# Fitting an antibody to the leucine-responsive regulatory protein

How do you grip a surface where acidic side chains lie among oily ones? The carboxylates need hydrogen-bond partners if they lose their water, while their nonpolar neighbours favor being covered. This site on the leucine-responsive regulatory protein of Gammaproteobacteria poses that problem to an antibody Fv. All structures and binding outcomes here are computed, not measured.

Target sequence: MELSERVGLSPSATLRRVQDLERKGVIKGYRAVLDNQQMGVGFVAYVSIGLASHSKHAQLGFEEHVRFVDQVVECHNITGSNEYLLRVETQDLAAYKAFHADVLGECEHVKAITTMVVMDTPKDER

Starting Fv: VH: EVQLLESGGGLVQPGGSLRLSCAASGFTFFVYAMSWVRQAPGKGLEWVSAITSLSRRIYYADSVKGRFTISRDNSKNTLYLQMNSLRAEDTAVYYCAKRGYHKRGLSFWGQGTLVTVSS VL: DIQMTQSPSSLSASVGDRVTITCRASQSVLNFFNWYQQKPGKAPKLLIYAGDKLESGVPSRFSGSGSGTDFTLTISSLQPEDFATYYCQQNISLQLTFGQGTKVEIK

The predicted pose of the binder on its target:
Amino acid sequence: MELSERVGLSPSATLRRVQDLERKGVIKGYRAVLDNQQMGVGFVAYVSIGLASHSKHAQLGFEEHVRFVDQVVECHNITGSNEYLLRVETQDLAAYKAFHADVLGECEHVKAITTMVVMDTPKDER
Amino acid sequence: EVQLLESGGGLVQPGGSLRLSCAASGFTFFVYAMSWVRQAPGKGLEWVSAITSLSRRIYYADSVKGRFTISRDNSKNTLYLQMNSLRAEDTAVYYCAKRGYHKRGLSFWGQGTLVTVSS
Amino acid sequence: DIQMTQSPSSLSASVGDRVTITCRASQSVLNFFNWYQQKPGKAPKLLIYAGDKLESGVPSRFSGSGSGTDFTLTISSLQPEDFATYYCQQNISLQLTFGQGTKVEIK
Repeated sequence: MELSERVGLSPSATLRRVQDLERKGVIKGYRAVLDNQQMGVGFVAYVSIGLASHSKHAQLGFEEHVRFVDQVVECHNITGSNEYLLRVETQDLAAYKAFHADVLGECEHVKAITTMVVMDTPKDER
Repeated sequence: EVQLLESGGGLVQPGGSLRLSCAASGFTFFVYAMSWVRQAPGKGLEWVSAITSLSRRIYYADSVKGRFTISRDNSKNTLYLQMNSLRAEDTAVYYCAKRGYHKRGLSFWGQGTLVTVSS
Repeated sequence: DIQMTQSPSSLSASVGDRVTITCRASQSVLNFFNWYQQKPGKAPKLLIYAGDKLESGVPSRFSGSGSGTDFTLTISSLQPEDFATYYCQQNISLQLTFGQGTKVEIK
């Protein structure tokens, strides 16, 4: 129980504290932090999406369009001139080109696409 | 020239197992969700299972949950359905189908493969 | 679980007739709704998507209407090649459901 040593509690007391945070909803869940290279992710981009309409129909249509596309690992509704910011992860540039053409290019609500390729991630503390 | 070619159907006894394959070509397989849909003789369409583009989410109809396993190998452009503990009511033509974009649902279907479960 | 109730289960019509098929969802599916055509011995084929949009290559005599829970497929002038079974389907999630089908027969 490495956590118990860091917080100065016994293992059983640490477990009870963690369970209490889960009951309160402070801890919503757990996930692993994965190495992109070992997972075969060689291309990462943030993609800014402008919709042709600000209607709720267009927003819901876009959100549903990307909901089941695993290459889209984050989808944020943002302020500014565009409506969404995606984080897209693919194996390589060729896979991104296919994603861009078939997923983004085929979405009826999308007016503007700006791809910002991630060159490096010097800080990532999420 | 999208093609979806199912294989692996046949006659199997109740309680048996069978693995269906669906070879995909003519489209970028790894960005599409895929489904299996079945049709019992003389009956309507029944959705069986679905899998997202990188297999991060998988769904089953209640009638097959715990017995069937959907999977995909994106390097081989192939969708699979492992069917275990087969029952007579699983007798059907099994279709492989591609989910389309722009709310198209199942935009392309294979020709199906027949699974017959009888003693 | 979203149930799709299709009506009628079968109909007979003559070439040139206007044919109307209805489908009701047990809860709103917005416009995440499709119609499929299946000819005997063939796989289903997408006909109408998003409630009212024709898939590429589908003749203009086919039209779809409705949103939410009530949807209609109309064939304005029935042709011999339209003899088939038609299915409605919701696609608001990957857990899809189909109507029971409507068989259209030539009188």

Numbering runs sequentially along each chain. Binder residues are marked VH or VL, and all others belong to the target. Each candidate makes one swap in the parent, the best design so far.

## CDR-H2 and the target loop around Asp70

VH Arg56 lies against Asp70, hydrogen-bonding to it through its own backbone and reaching the Asp70 backbone with its side chain. What does R56K do?

Predicted binding is about the same, and the parent stays. Lysine loses the side-chain bond but keeps the backbone bond and the packing, which suggests the lost bond matters little.

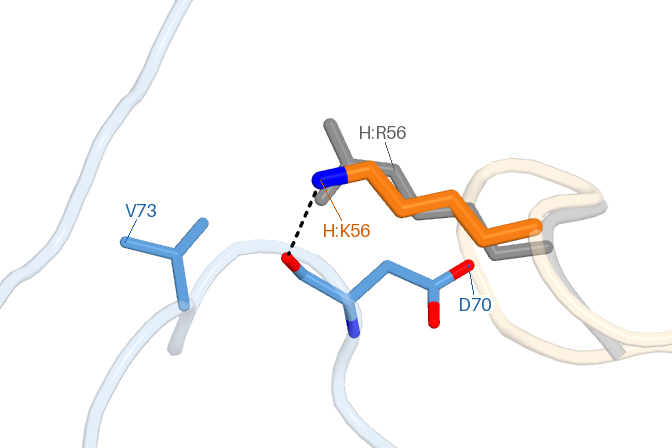
VH R56K beside Asp70 and Val73, with the old side chain gray, the new one orange and target residues blue. Only one of the repeated predictions is pictured each time, with dashes for its possible hydrogen bonds; the text follows the consensus of the predictions, so the two can differ.

VH Thr52 rests on Phe68 and hydrogen-bonds to Asp70. How does T52E fare?

This candidate is a poorer predicted binder and is dropped. The pose shifts, rearranging nearby hydrogen bonds, and glutamate sits against Asp70. Like charges now meet where a hydrogen bond was, a likely source of the penalty.

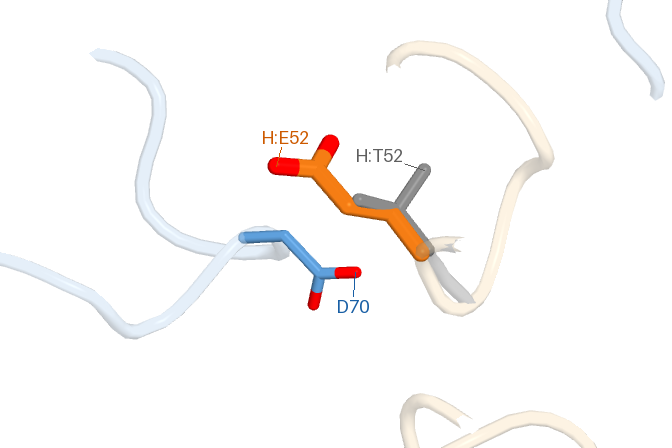
VH T52E near Asp70, with the old binder laid onto the new pose.

Would nonpolar leucine, in VH T52L, suit threonine's place between Phe68 and Asp70?

It makes a far poorer predicted binder, with no reliable pose, and is discarded. Leucine's side chain cannot hydrogen-bond to Asp70 and may also be too bulky.

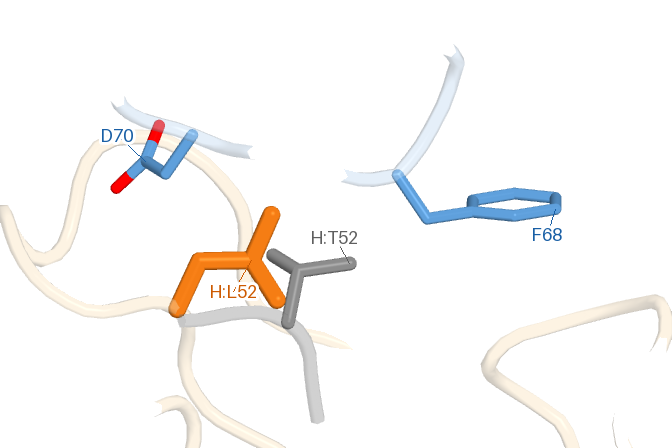
VH T52L with Phe68 and Asp70.

And if VH T52N offers Phe68 and Asp70 an amide in place of threonine's hydroxyl?

The result is a far poorer predicted binder that cannot be placed with confidence, so threonine stays. Polarity alone seems insufficient. All three replacements are larger and lack the hydroxyl, and either feature could matter.

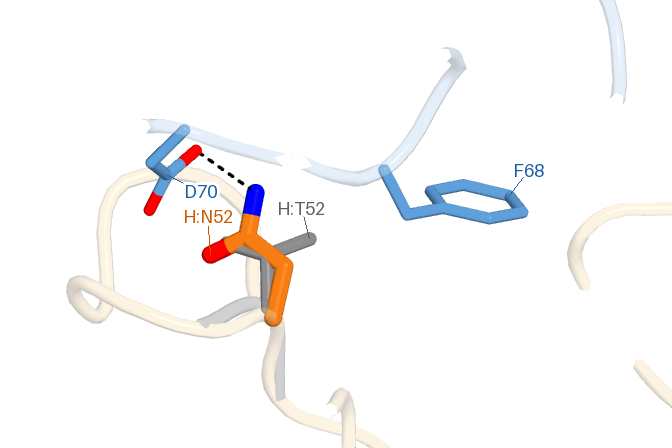
VH T52N with Phe68 and Asp70.

Back at VH Arg56, which presses on Asp70 and bonds to it, what happens when R56Y trades charge for a ring?

The candidate is a comparable predicted binder, and the parent stands. Tyrosine keeps the packing and the backbone bond, so side-chain identity appears secondary here. Elsewhere, VH Thr28 leaves Ala98 and VH His102 loses its bond to Cys107.

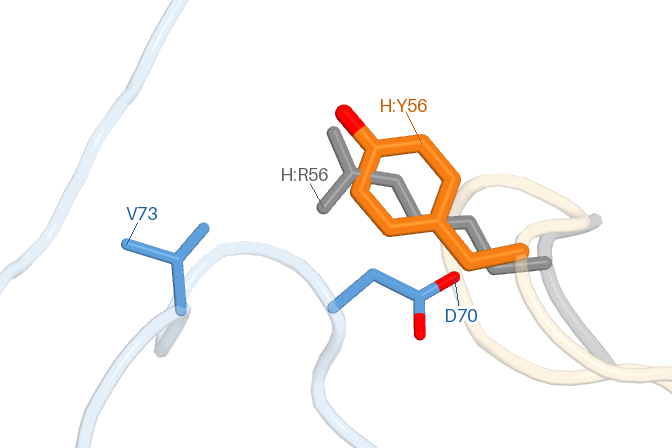
VH R56Y with Asp70 and Val73.

## The middle of CDR-H3

VH His102 lies along Glu106, Cys107 and Glu108 and hydrogen-bonds to their backbone. What follows when H102G removes its side chain?

A better predicted binder emerges and becomes the parent. Glycine only grazes Glu64 and His65, while the backbone of VL Ile92 gains a hydrogen bond to Arg67 and VH Thr28 loses touch with Ala98. Perhaps a smaller, more flexible residue lets the Fv settle more comfortably. A residue with many contacts is not necessarily helping.

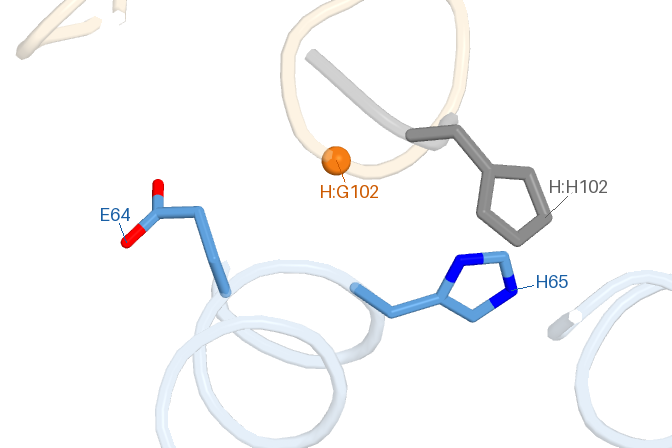
VH H102G near Glu64 and His65, with the old binder laid onto the new pose.

## The CDR-H2 turn at Asp70 and Gln71

VH Ser53 hydrogen-bonds to Gln71 and to the Asp70 backbone. What comes of S53I?

Isoleucine yields a far poorer predicted binder, without a dependable pose, and is not kept. The missing hydroxyl and the branched bulk are both plausible causes.

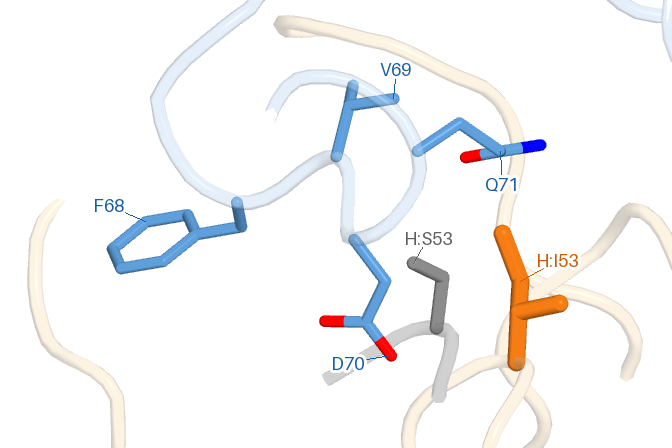
VH S53I with Phe68, Val69, Asp70 and Gln71.

Arginine can donate hydrogen bonds. How does VH S53R do where serine meets Asp70 and Gln71?

It too is a far poorer predicted binder, and serine remains. With no trustworthy pose to inspect, we can only infer that this spot needs a small hydroxyl-bearing residue more than a charge opposite to Asp70.

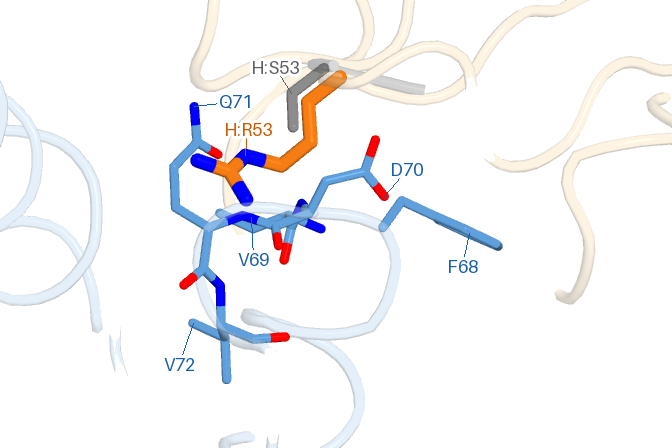
VH S53R laid onto the earlier design's pose, with Phe68 through Val72.

VH Leu54 nestles against Asp70 and Gln71, its backbone bonded to Asp70. What is the effect of L54F?

The swap gives a far poorer predicted binder and is set aside. No convincing pose is found, possibly because the rigid ring cannot fit while the backbone holds Asp70.

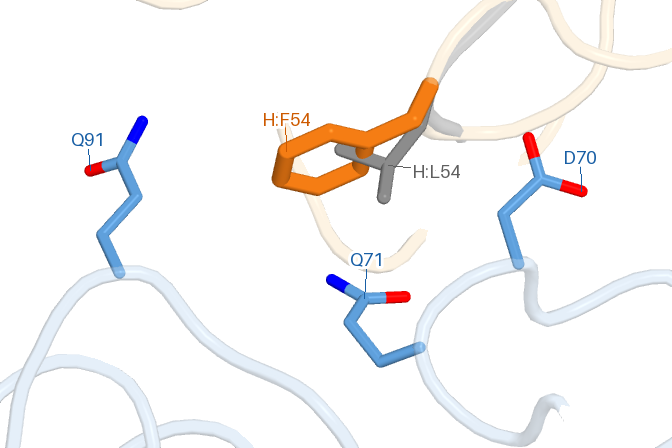
VH L54F with Asp70, Gln71 and Gln91.

## CDR-H3, CDR-H1 and CDR-L1 against the helices

In CDR-H3, VH Tyr101 touches His65, Val69 and Val103. Where does Y101L lead?

This candidate is a better predicted binder and takes over as parent, retaining VH H102G. Leucine keeps His65 and Val103 but gives up Val69. A smaller aliphatic group may fit this partly nonpolar patch more easily, though the contacts alone do not explain the gain.

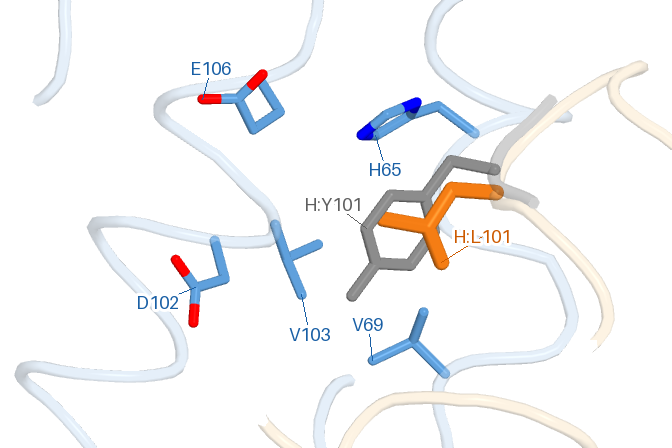
VH Y101L with His65, Val69, Asp102, Val103 and Glu106.

VH Val31, in CDR-H1, touches Val103 in this parent. What does the longer side chain of V31L bring?

Predicted binding hardly moves, so valine stays. Leucine reaches Ala98, Phe99 and Asp102 as well as Val103, but VH Phe30 comes away from Ala98. The gains and the loss may offset each other.

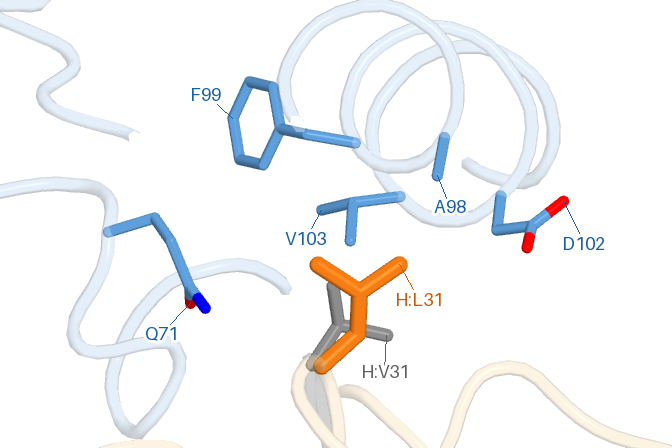
VH V31L with Gln71, Ala98, Phe99, Asp102 and Val103.

VL Phe32, in CDR-L1, leans on Glu64. Does adding a hydroxyl through F32Y matter?

The two designs are similar predicted binders, and the parent is kept. Tyrosine preserves the contact and adds a hydrogen bond to Glu64, which may only repay the cost of displacing water.

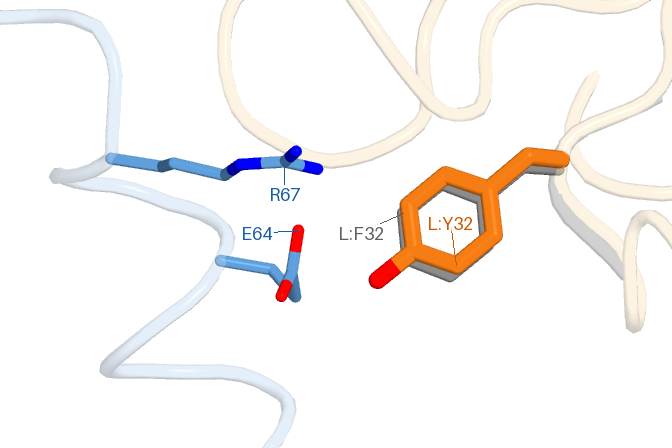
VL F32Y with Glu64 and Arg67.

## VH contacts with Asp70 and Asp102

VH Arg56 still lies against Asp70, bonding through both backbone and side chain. How does R56K behave now that CDR-H3 has changed?

Once more it is neither a better nor a poorer predicted binder, and arginine stays. Lysine keeps the backbone bond and packing, again suggesting that the side-chain bond is dispensable.

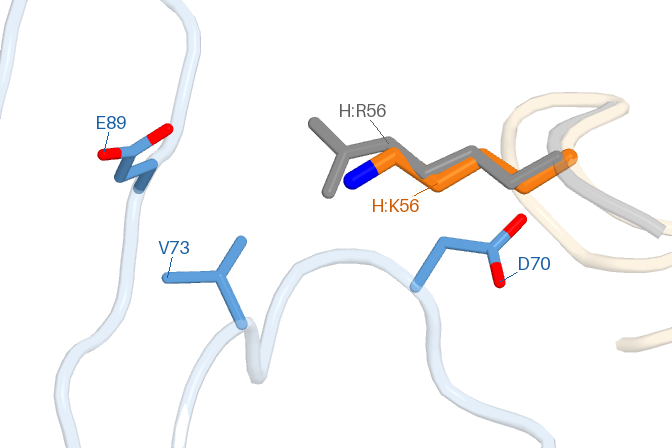
VH R56K with Asp70, Val73 and Glu89.

VH Thr28, in CDR-H1, both touches Asp102 and hydrogen-bonds to it. What if T28S takes away its methyl group?

The candidate is about level in predicted binding and is not adopted. Serine keeps the hydrogen bond without the packing, and VH Phe30 now rests against Gln71. The methyl seems to contribute little.

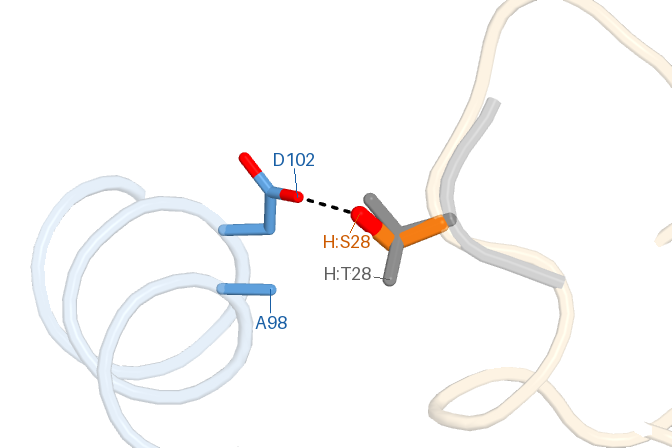
VH T28S with Ala98 and Asp102.

## CDR-L2 and CDR-L3

VL Glu55, in CDR-L2, has no lasting contact with the target. Does neutralizing it with E55Q affect binding to this acidic site?

Predicted binding is essentially unchanged, and the parent holds. Glutamine makes no lasting contact either, so the position is probably too remote to matter. Elsewhere, VH Arg57 slips off Phe68.

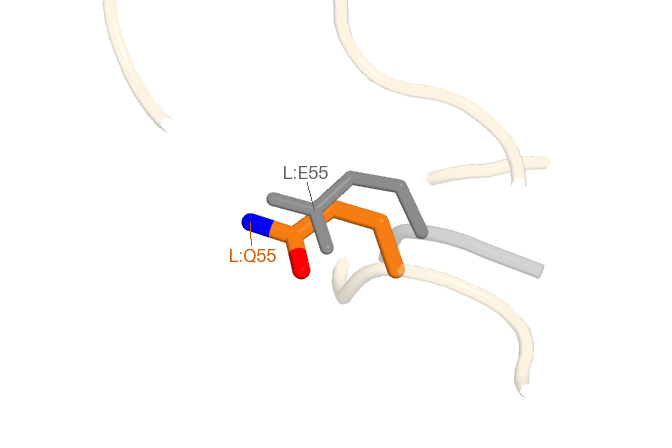
VL E55Q, with no target residue close enough to draw.

VL Leu94, in CDR-L3, sits against Phe68. How does L94P, with its constrained backbone, compare?

It is a similar predicted binder, so leucine remains. Proline only brushes Arg67, VH Arg57 leaves Phe68, and VH Phe30 leaves Ala98. In what may be compensation, VH Arg99 forms a salt bridge with Glu64, VH Val31 meets Phe99, and VH Ser53 bonds backbone to backbone with Phe68.

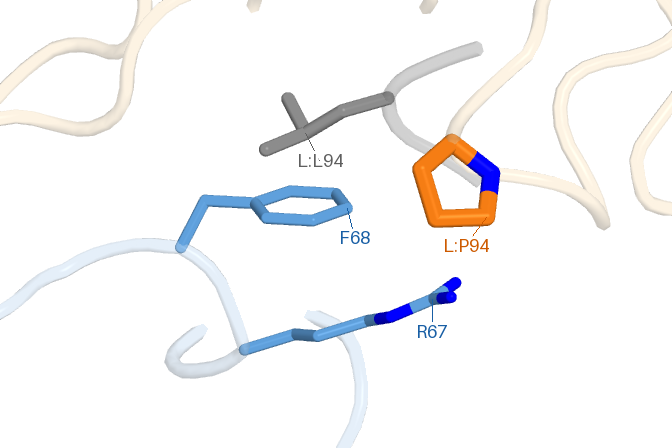
VL L94P with Arg67 and Phe68.

## The whole interface

The best design carries VH H102G and VH Y101L. It is a far better predicted binder than the starting Fv, and its interface is modelled with confidence.

Final Fv: VH: EVQLLESGGGLVQPGGSLRLSCAASGFTFFVYAMSWVRQAPGKGLEWVSAITSLSRRIYYADSVKGRFTISRDNSKNTLYLQMNSLRAEDTAVYYCAKRGLGKRGLSFWGQGTLVTVSS VL: DIQMTQSPSSLSASVGDRVTITCRASQSVLNFFNWYQQKPGKAPKLLIYAGDKLESGVPSRFSGSGSGTDFTLTISSLQPEDFATYYCQQNISLQLTFGQGTKVEIK

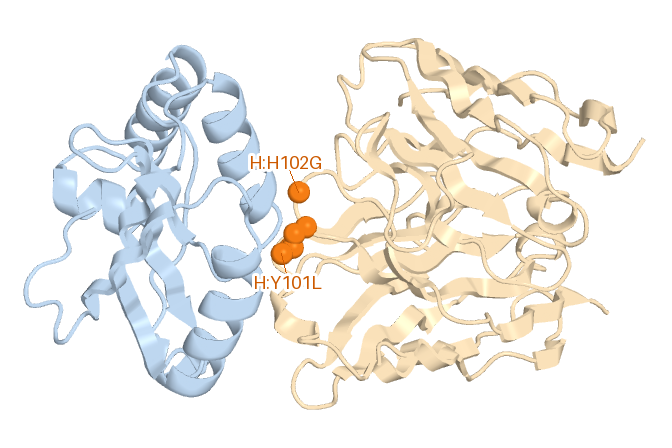
The final complex, with the target pale blue, the binder pale orange and the changes VH Y101L and H102G as orange spheres.

The predictions favor a closely fitted CDR-H2 around Asp70 and Gln71. That means small hydroxyl side chains at VH 52 and 53, leucine over phenylalanine at VH 54, and backbone hydrogen bonds from VH 54 to 56. In CDR-H3 they favor less bulk, with leucine at VH 101 against His65 and Val103, and glycine at VH 102.

There is more latitude at VH 28, 31 and 56 and at VL 32, 55 and 94, where the swaps tried barely alter predicted binding. The changes to avoid are a negative charge beside Asp70 and larger side chains at VH 52 to 54.